# Side chains at a minibinder's interface with a peptidase A2 domain protein

The target is a peptidase A2 domain-containing protein from Candidatus Nealsonbacteria.

Target sequence: MKKYVFPYGLRWGENGKIVSFPSISVYFYSKNQRKLSALLLIDSGAEFTLLNKKDGEFLGINLEKGKERIVRGVTGDTFRTFKHEILIEIGEEKFKIPILFSTIDESPRVLGREGIFEKFFILFNEKSKQTIFIIRDTDSEKKLKSIL

Starting minibinder sequence: MKKIEFKDSEDNSVFKKKFNVKMLIKGDEIEYAELDVYKSTDKKGNPRYDVVVYFFAENGTIHVIEFGRRLDEKDAKKLVKIVVEALEKIEKLN

In silico complex, binder last:
């Protein structure tokens, strides 16, 4: 059963405390051979993966060529995004997913469901502060079914 | 000890500084780093700050590291001072 283990991310949080959060390191590939590496919050409540405006600029995307979507953030504010297909890398796995690129730089970086949850079983181990991405295949499906 | 000042602008970036640093991130050789601080507003109308560093590798990879998110001004300035001091020390090793 092939899997990747990602420790929770850490950052300084809004209460002046260091907070941990379930996150994953992702590489994003551009057509111009640039590569962006970022730590994304794993959010099962998000349909699409979200990156900010500067991320799109680094990747050289033509922002407005994508389909526009309005996104409502957790705090209730809204911002414009544009959807693009981007080659990404998680662990050793490379594949394309739809990504919403925000028109602002202060928007969050979030890993959503589309293109991701169909490829992986995702386990959040709060005790060890780890997220485990298990490749969905015939073997892992049988093994997980046997213990559920 | 230089005081950190945030300046409002049209693009919500209130502090920006570049550092010519030689270091490794995930095995990549870094050429330079850019520190950016972004201002936003929480639900109550209070200003909040994200402290982000972009590390530019010689191989074309950009590593994004968020050191802090949604900090108040006091905590953001404290974190920025720490990050600036660290990057300046690395820069002097070049």
């Amino acid at each position: 059963m092939k899997k990747y283990v990602f420790p929770y991310g850490l950052r300084w949080g809004e209460n002046g405390k260091i907070v941990s959060f379930p996150s994953i390191s992702v590489y994003f590939y551009s057509k111009n051979q640039r590569k962006l590496s970022a730590l994304l919050l794993i959010d099962s409540g998000a349909e699409f993966t979200l990156l900010n405006k500067k991320d799109g600029e680094f990747l050289g995307i033509n922002l407005e060529k994508g389909k526009e979507r309005i996104v409502r953030g957790v705090t209730g504010d809204t911002f414009r995004t544009f959807k693009h297909e981007i080659l990404i890398e998680i662990g050793e796995e490379k594949f394309k997913i739809p990504i919403l690129f925000s028109t602002i730089d202060e928007s969050p970086r979030v890993l959503g469901r589309e293109g991701i949850f169909e490829k992986f079983f995702i386990l959040f181990n709060e005790k060890s502060k780890q997220t485990i991405f298990i490749i969905r295949d015939t073997d892992s499906e049988k093994k997980l079914k046997s213990i559920l | 000890m230089k005081k950190i000042e945030f300046k409002d602008s049209e693009d919500n970036s209130v502090f920006k500084k570049k550092f010519n640093v030689k270091m490794l991130i995930k095995g990549d050789e870094i050429e330079y780093a850019e520190l950016d601080v972004y201002k936003s507003t929480d639900k109550k109308g209070n200003p909040r700050y994200d402290v982000v560093v972009y590390f530019f590798a010689e191989n074309g990879t950009i590593h994004v590291i968020e050191f802090g998110r949604r900090l108040d001004e006091k905590d953001a300035k404290k974190l920025v001072k720490i990050v600036v001091e660290a990057l300046e020390k690395i820069e002097k090793l070049n």

Every structure and binding outcome here comes from prediction, not measurement.

## The fourth strand and a binder loop

After E66Y, how well does this binder bind? Probably far less well than before. Glu66, on the binder's fourth strand, forms salt bridges with target Arg11 and Arg109. With tyrosine there, the complex can no longer be modelled reliably. A bulky, neutral ring seems a poor substitute for a negative charge between arginines, so the starting design remains the running best.

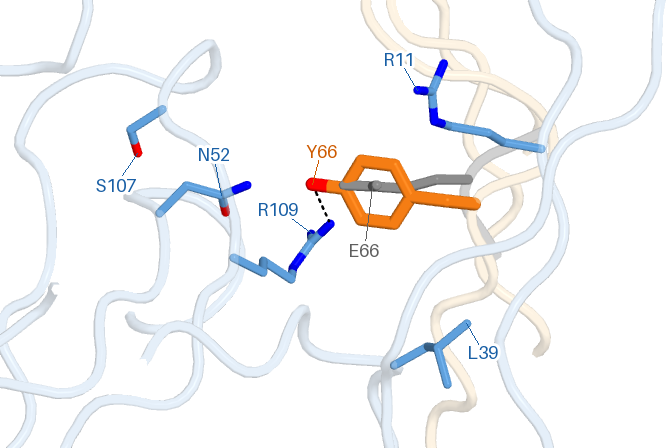
E66Y near target Arg11, Arg109 and Leu39, with the old side chain in gray, the new one in orange and target residues in blue. In every panel, a dashed line is a polar contact in that particular model; some don't hold up in repeat predictions, and the text doesn't count them.

Is the N12D variant a stronger or weaker binder than the running best? Neither, it is predicted to be about on par. The binder's loop residue Asn12 rests against target Glu106 and hydrogen bonds to it. Aspartate gives that up and sits near the like charge of target Asp105. The contacts don't explain why this costs so little. Asn12 stays.

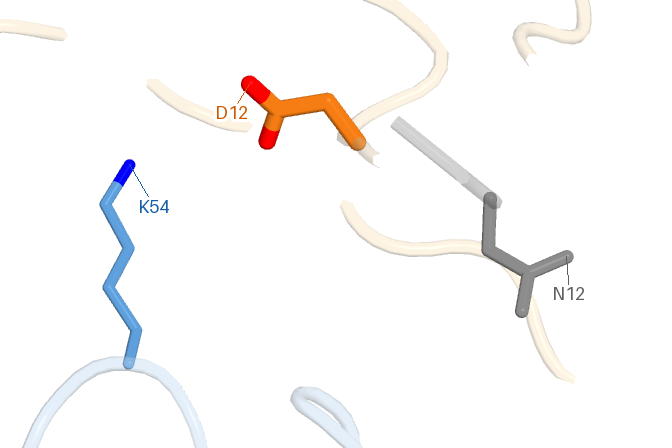
N12D, with the old binder superimposed on the new pose and target Lys54 shown.

If the binder carried I62L, would its binding to the target get stronger? Yes, it is expected to. Both side chains at this fourth-strand position lie against target Leu36 and Phe58, while the backbone hydrogen bonds to that of target Lys35 and Ser37. Binder Tyr54 actually loses touch with Phe58. Leucine branches farther from the backbone and may fit this hydrophobic patch better, though the contacts alone don't show it. I62L is carried forward.

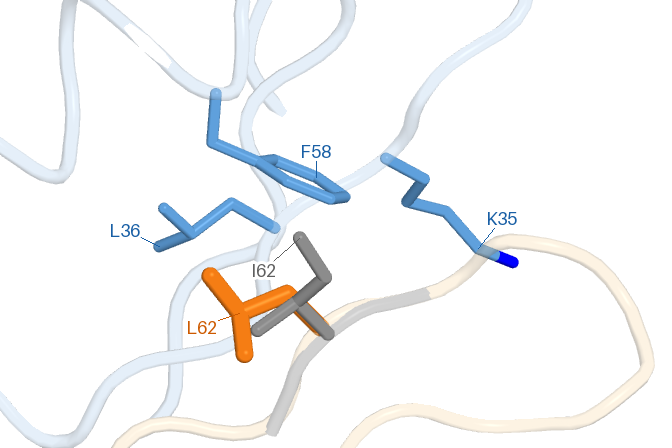
I62L beside target Lys35, Leu36 and Phe58.

Is the R70E variant a weaker or stronger partner for the target? Weaker, the prediction suggests. Arg70, farther along the same strand, lies against target Glu14 and forms a salt bridge with it. Glutamate finds no lasting partner, plausibly because the two acids repel. Elsewhere, binder Arg69 gains a salt bridge to target Glu106, but binder Asn12 loses its hold on that residue. Arg70 is kept.

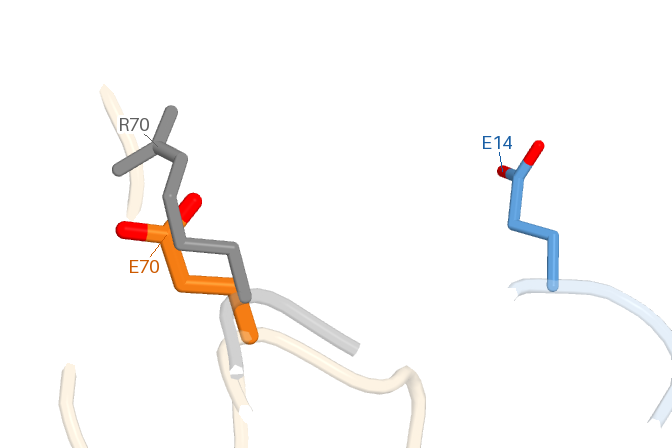
R70E beside target Glu14.

## Around target Glu106 and Trp12

Is binding better after D50V, or not? Better, yes, by prediction. Asp50, on the binder's third strand, only grazes target Glu106, whereas valine settles against it. Removing a negative charge beside an acidic loop is a likely benefit.

The surroundings shift too. Binder Arg69 now hydrogen bonds to the backbone of target Glu106 and Ser107, and binder Asp75 to that of target Gly16. Meanwhile, target Arg109 loses its hydrogen bond with binder Tyr54 and its salt bridge with binder Glu66. The running best now carries I62L/D50V.

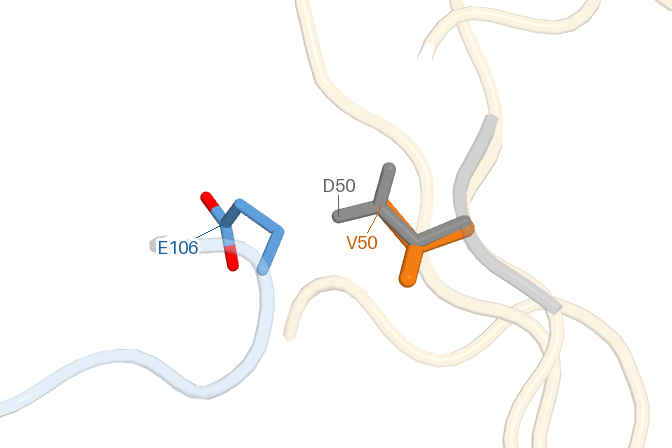
D50V beside target Glu106.

After L79M, how well does this binder bind? Probably less well than the running best. Leu79, on the binder's first helix, leans on target Trp12, and methionine does too. Its more flexible chain may support the ring less snugly. Farther away, binder Ser40 loses contact with target Glu106, and binder Asp11 approaches the like charge of target Asp105. Leucine stays.

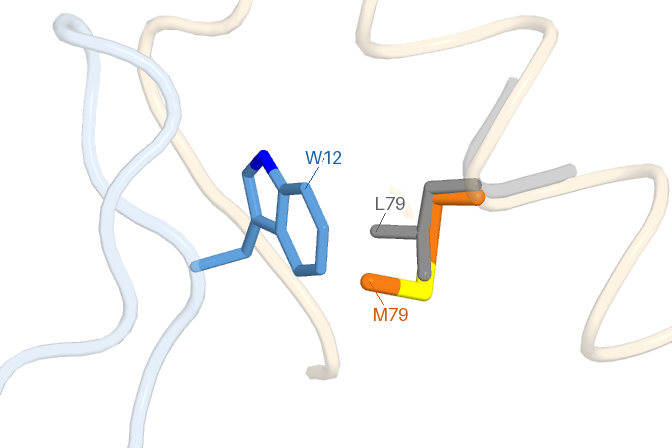
L79M against target Trp12.

Is the G68L variant a stronger or weaker binder than the running best? Much weaker, as modelled. Gly68, on the fourth strand, just brushes target Arg11 and Trp12. Leucine presses against both, but the backbone hydrogen bond between binder Phe67 and target Trp12 disappears, and binder Glu66 switches its salt bridge from target Arg11 to Arg109. The added bulk seems to wedge apart strands that glycine lets sit close together. Gly68 is retained.

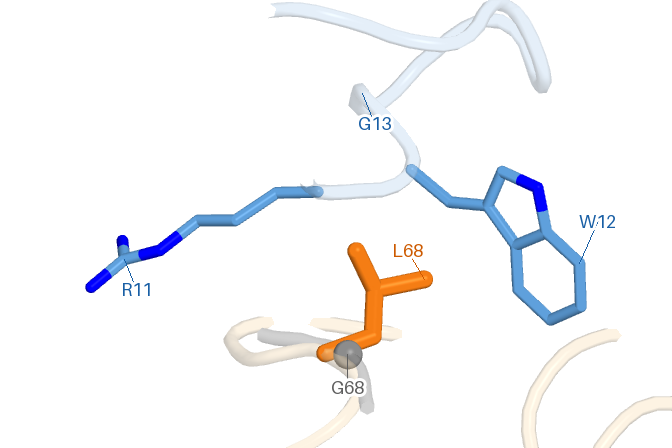
G68L beside target Arg11, Trp12 and Gly13.

## Across the binder's sheet

If the binder carried Y54H, would its binding to the target get stronger? No, predicted binding stays about the same. Tyr54, on the binder's third strand, rests against target Lys54, and the smaller histidine ring keeps that contact. Binder Glu34 and Asp36 lose their salt bridges to the lysine, while binder Val64 gains contact with target Arg109. Those salt bridges may therefore contribute little. The running best is unchanged.

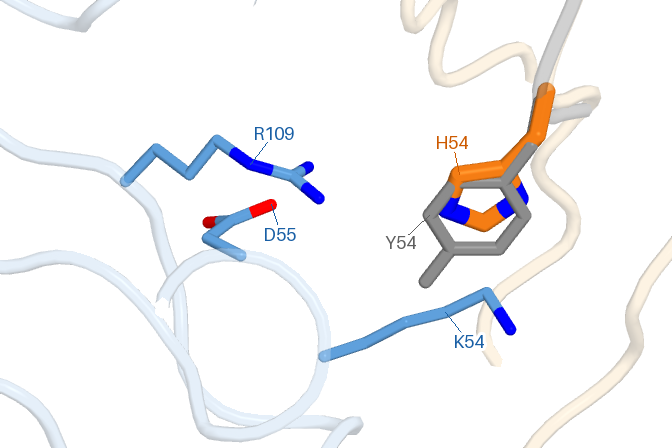
Y54H near target Lys54, Asp55 and Arg109.

Is the L62H variant a weaker or stronger partner for the target? Far weaker, it appears from the prediction. Histidine preserves Leu62's backbone hydrogen bonds and its contact with target Phe58, but loses target Leu36. Binder Phe56 also comes away from Phe58. A flat, polar ring probably suits this greasy patch less well than either leucine or isoleucine, and intact backbone pairing does not make up for it. Leu62 stays.

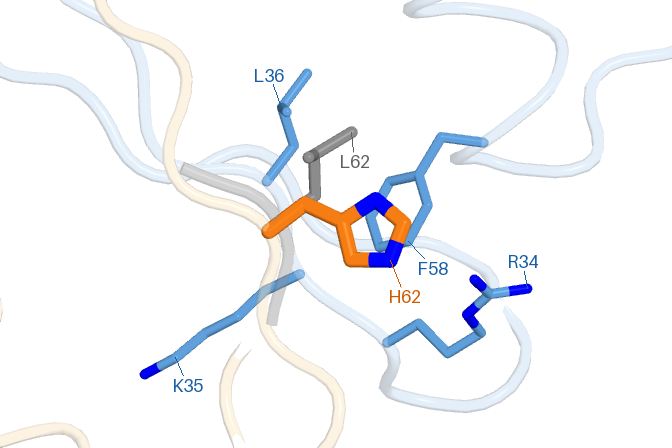
L62H among target Arg34, Lys35, Leu36 and Phe58.

Is binding better after R48K, or not? Not better, and essentially unchanged in the prediction. Arg48, on the third strand, has only a glancing contact with target Glu14, and lysine keeps the charge without settling on any target residue. The position looks peripheral, although binder Glu66 also loses its salt bridge to target Arg11, at no evident cost. The replacement is not kept.

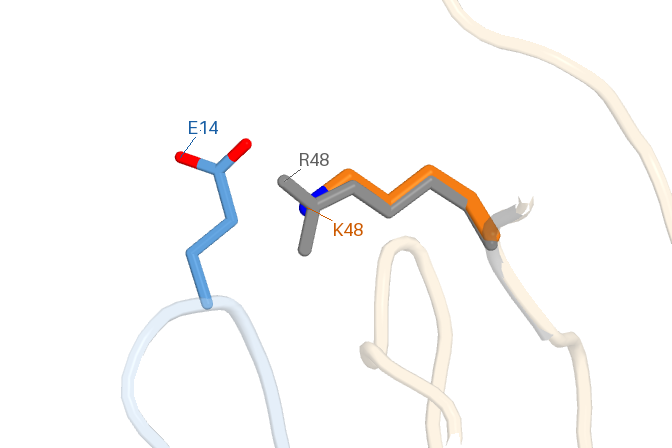
R48K near target Glu14.

After E34D, how well does this binder bind? Probably about as well as before. Glu34, on the binder's second strand, forms a salt bridge with target Lys54, which the shorter aspartate does not maintain. Binder Asp36 still pairs with that lysine, which may soften the loss. Glu34 remains.

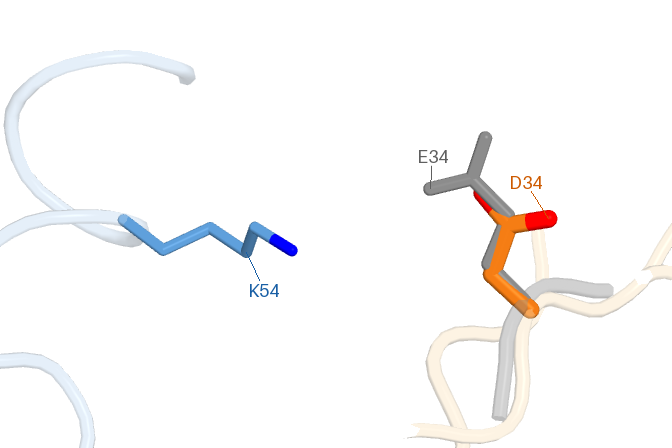
E34D near target Lys54.

Is the G60S variant a stronger or weaker binder than the running best? Neither, the two are modelled as roughly level. Gly60, on the fourth strand, skims target Arg34, Lys35 and Phe58. Serine nestles against Arg34 and adds a backbone hydrogen bond with Lys35. There seems to be room for a small side chain here, but the extra contacts bring no clear gain, and glycine stays.

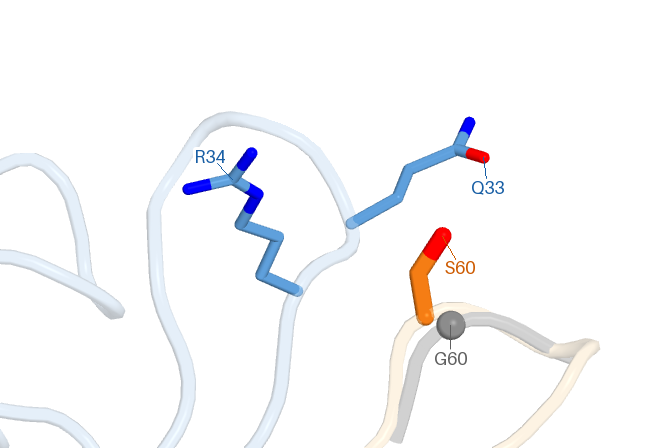
G60S beside target Gln33 and Arg34.

If the binder carried D36W, would its binding to the target get stronger? No, it is expected to stay much the same. Asp36, on the second strand, forms a salt bridge with target Lys54. Tryptophan lies against the lysine instead, and binder Glu34 loses its salt bridge as well. Aromatic rings can sit favorably along a lysine, so one interaction may replace another, or this site may simply matter little. Asp36 is kept.

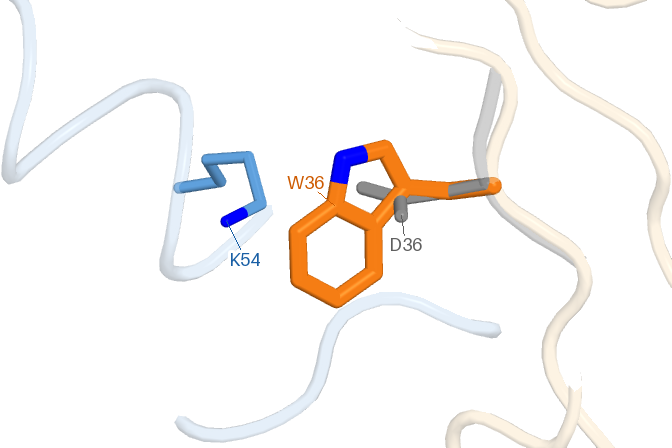
D36W against target Lys54.

## The third and fourth strands

Is the V52E variant a weaker or stronger partner for the target? Weaker, according to the prediction. Val52, on the third strand, makes only light contact with target Arg109, and glutamate forms a salt bridge with it. However, binder Val64 shifts from target Leu36 to Arg109, and binder Phe56 loses target Phe58. The new charge pair apparently does not repay the disturbed hydrophobic contacts, and burying an acid may carry its own cost. Val52 stays.

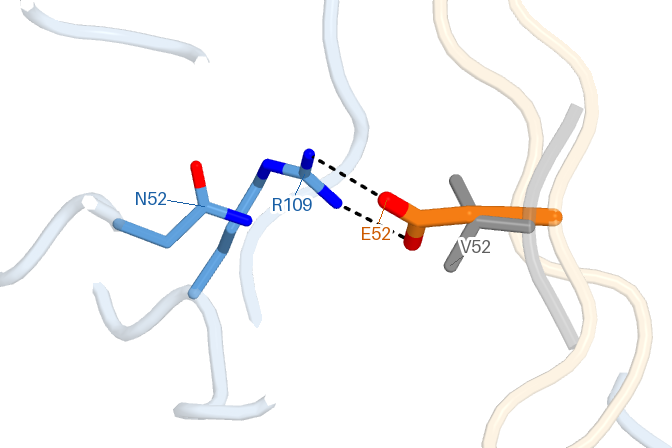
V52E near target Asn52 and Arg109.

Is binding better after Y54F, or not? Not better, with the predicted strength about unchanged. Phenylalanine rests against target Lys54 just as binder Tyr54 does. The hydroxyl's hydrogen bond to target Arg109 already disappeared with D50V, so removing the group probably sacrifices little. Together with the histidine variant, this suggests that several kinds of ring serve here. Tyr54 remains.

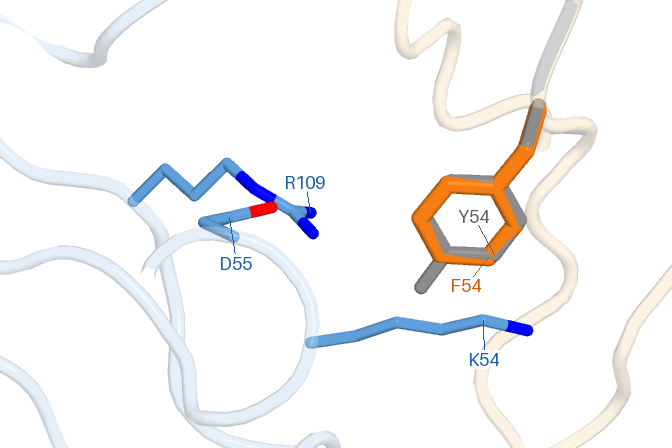
Y54F near target Lys54, Asp55 and Arg109.

After T61V, how well does this binder bind? Probably about as well as the running best. Thr61, on the fourth strand, lies alongside target Lys35, and the similarly shaped valine does the same. Binder Gly60 gains a backbone hydrogen bond to that lysine. Shape seems to count for more than the hydroxyl here, and threonine is kept.

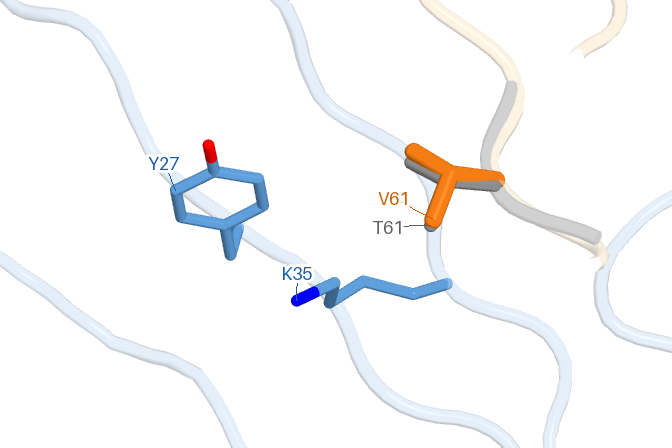
T61V beside target Tyr27 and Lys35.

Is the L71P variant a stronger or weaker binder than the running best? Far weaker, by prediction. Leu71, on the fourth strand, covers target Trp12 and Gly13. Proline leaves both and only skims target Glu14. Distant hydrogen bonds also go, including binder Asn12 to target Glu106 and binder Lys26 to target Ser37. Proline likely removes hydrophobic cover and strains the strand, since its ring restricts the backbone and leaves no amide hydrogen. Leu71 stays.

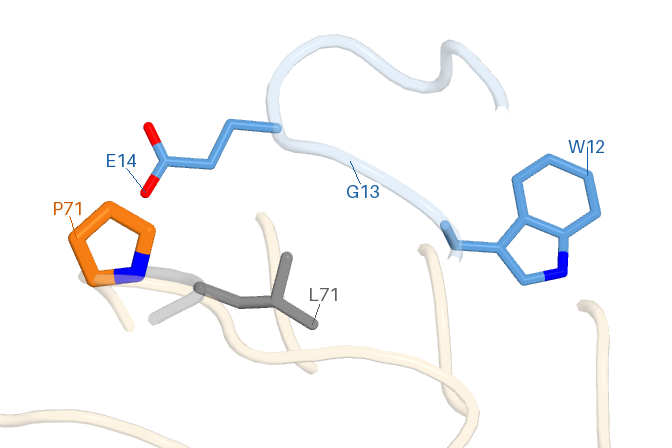
L71P beside target Trp12, Gly13 and Glu14.

## The whole interface

The best design overall carries I62L/D50V. It is predicted to bind far better than the starting design, and its interface is modelled with confidence.

Final minibinder sequence: MKKIEFKDSEDNSVFKKKFNVKMLIKGDEIEYAELDVYKSTDKKGNPRYVVVVYFFAENGTLHVIEFGRRLDEKDAKKLVKIVVEALEKIEKLN

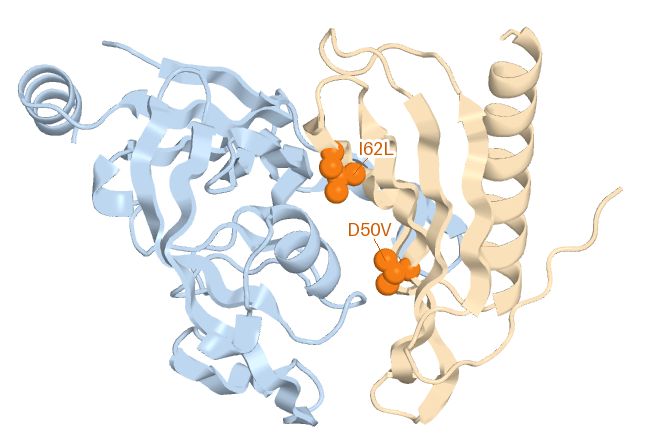
The final complex, with the target in pale blue, the binder in pale orange and the side chains that differ from the start as orange spheres.

The predictions favor a binder whose fourth strand pairs closely with the target's backbone, through Leu62 and Val64 at target Lys35 and Ser37, and through Phe67 and Arg69 at target Trp12. Hydrophobic side chains support that pairing. Leucine is the best tested choice at binder position 62, against target Leu36 and Phe58, and binder Leu71 and Leu79 are preferred around target Trp12.

Charge is favored selectively: an acid at binder position 66 by the target's arginines, a base at 70 by target Glu14, and valine over an acid at 50 and 52. Binder positions 12, 34, 36, 48, 54, 60 and 61 tolerate the replacements tried, without clear gain. The predictions argue most strongly against tyrosine at binder position 66, bulk at 68, histidine at 62 and proline at 71.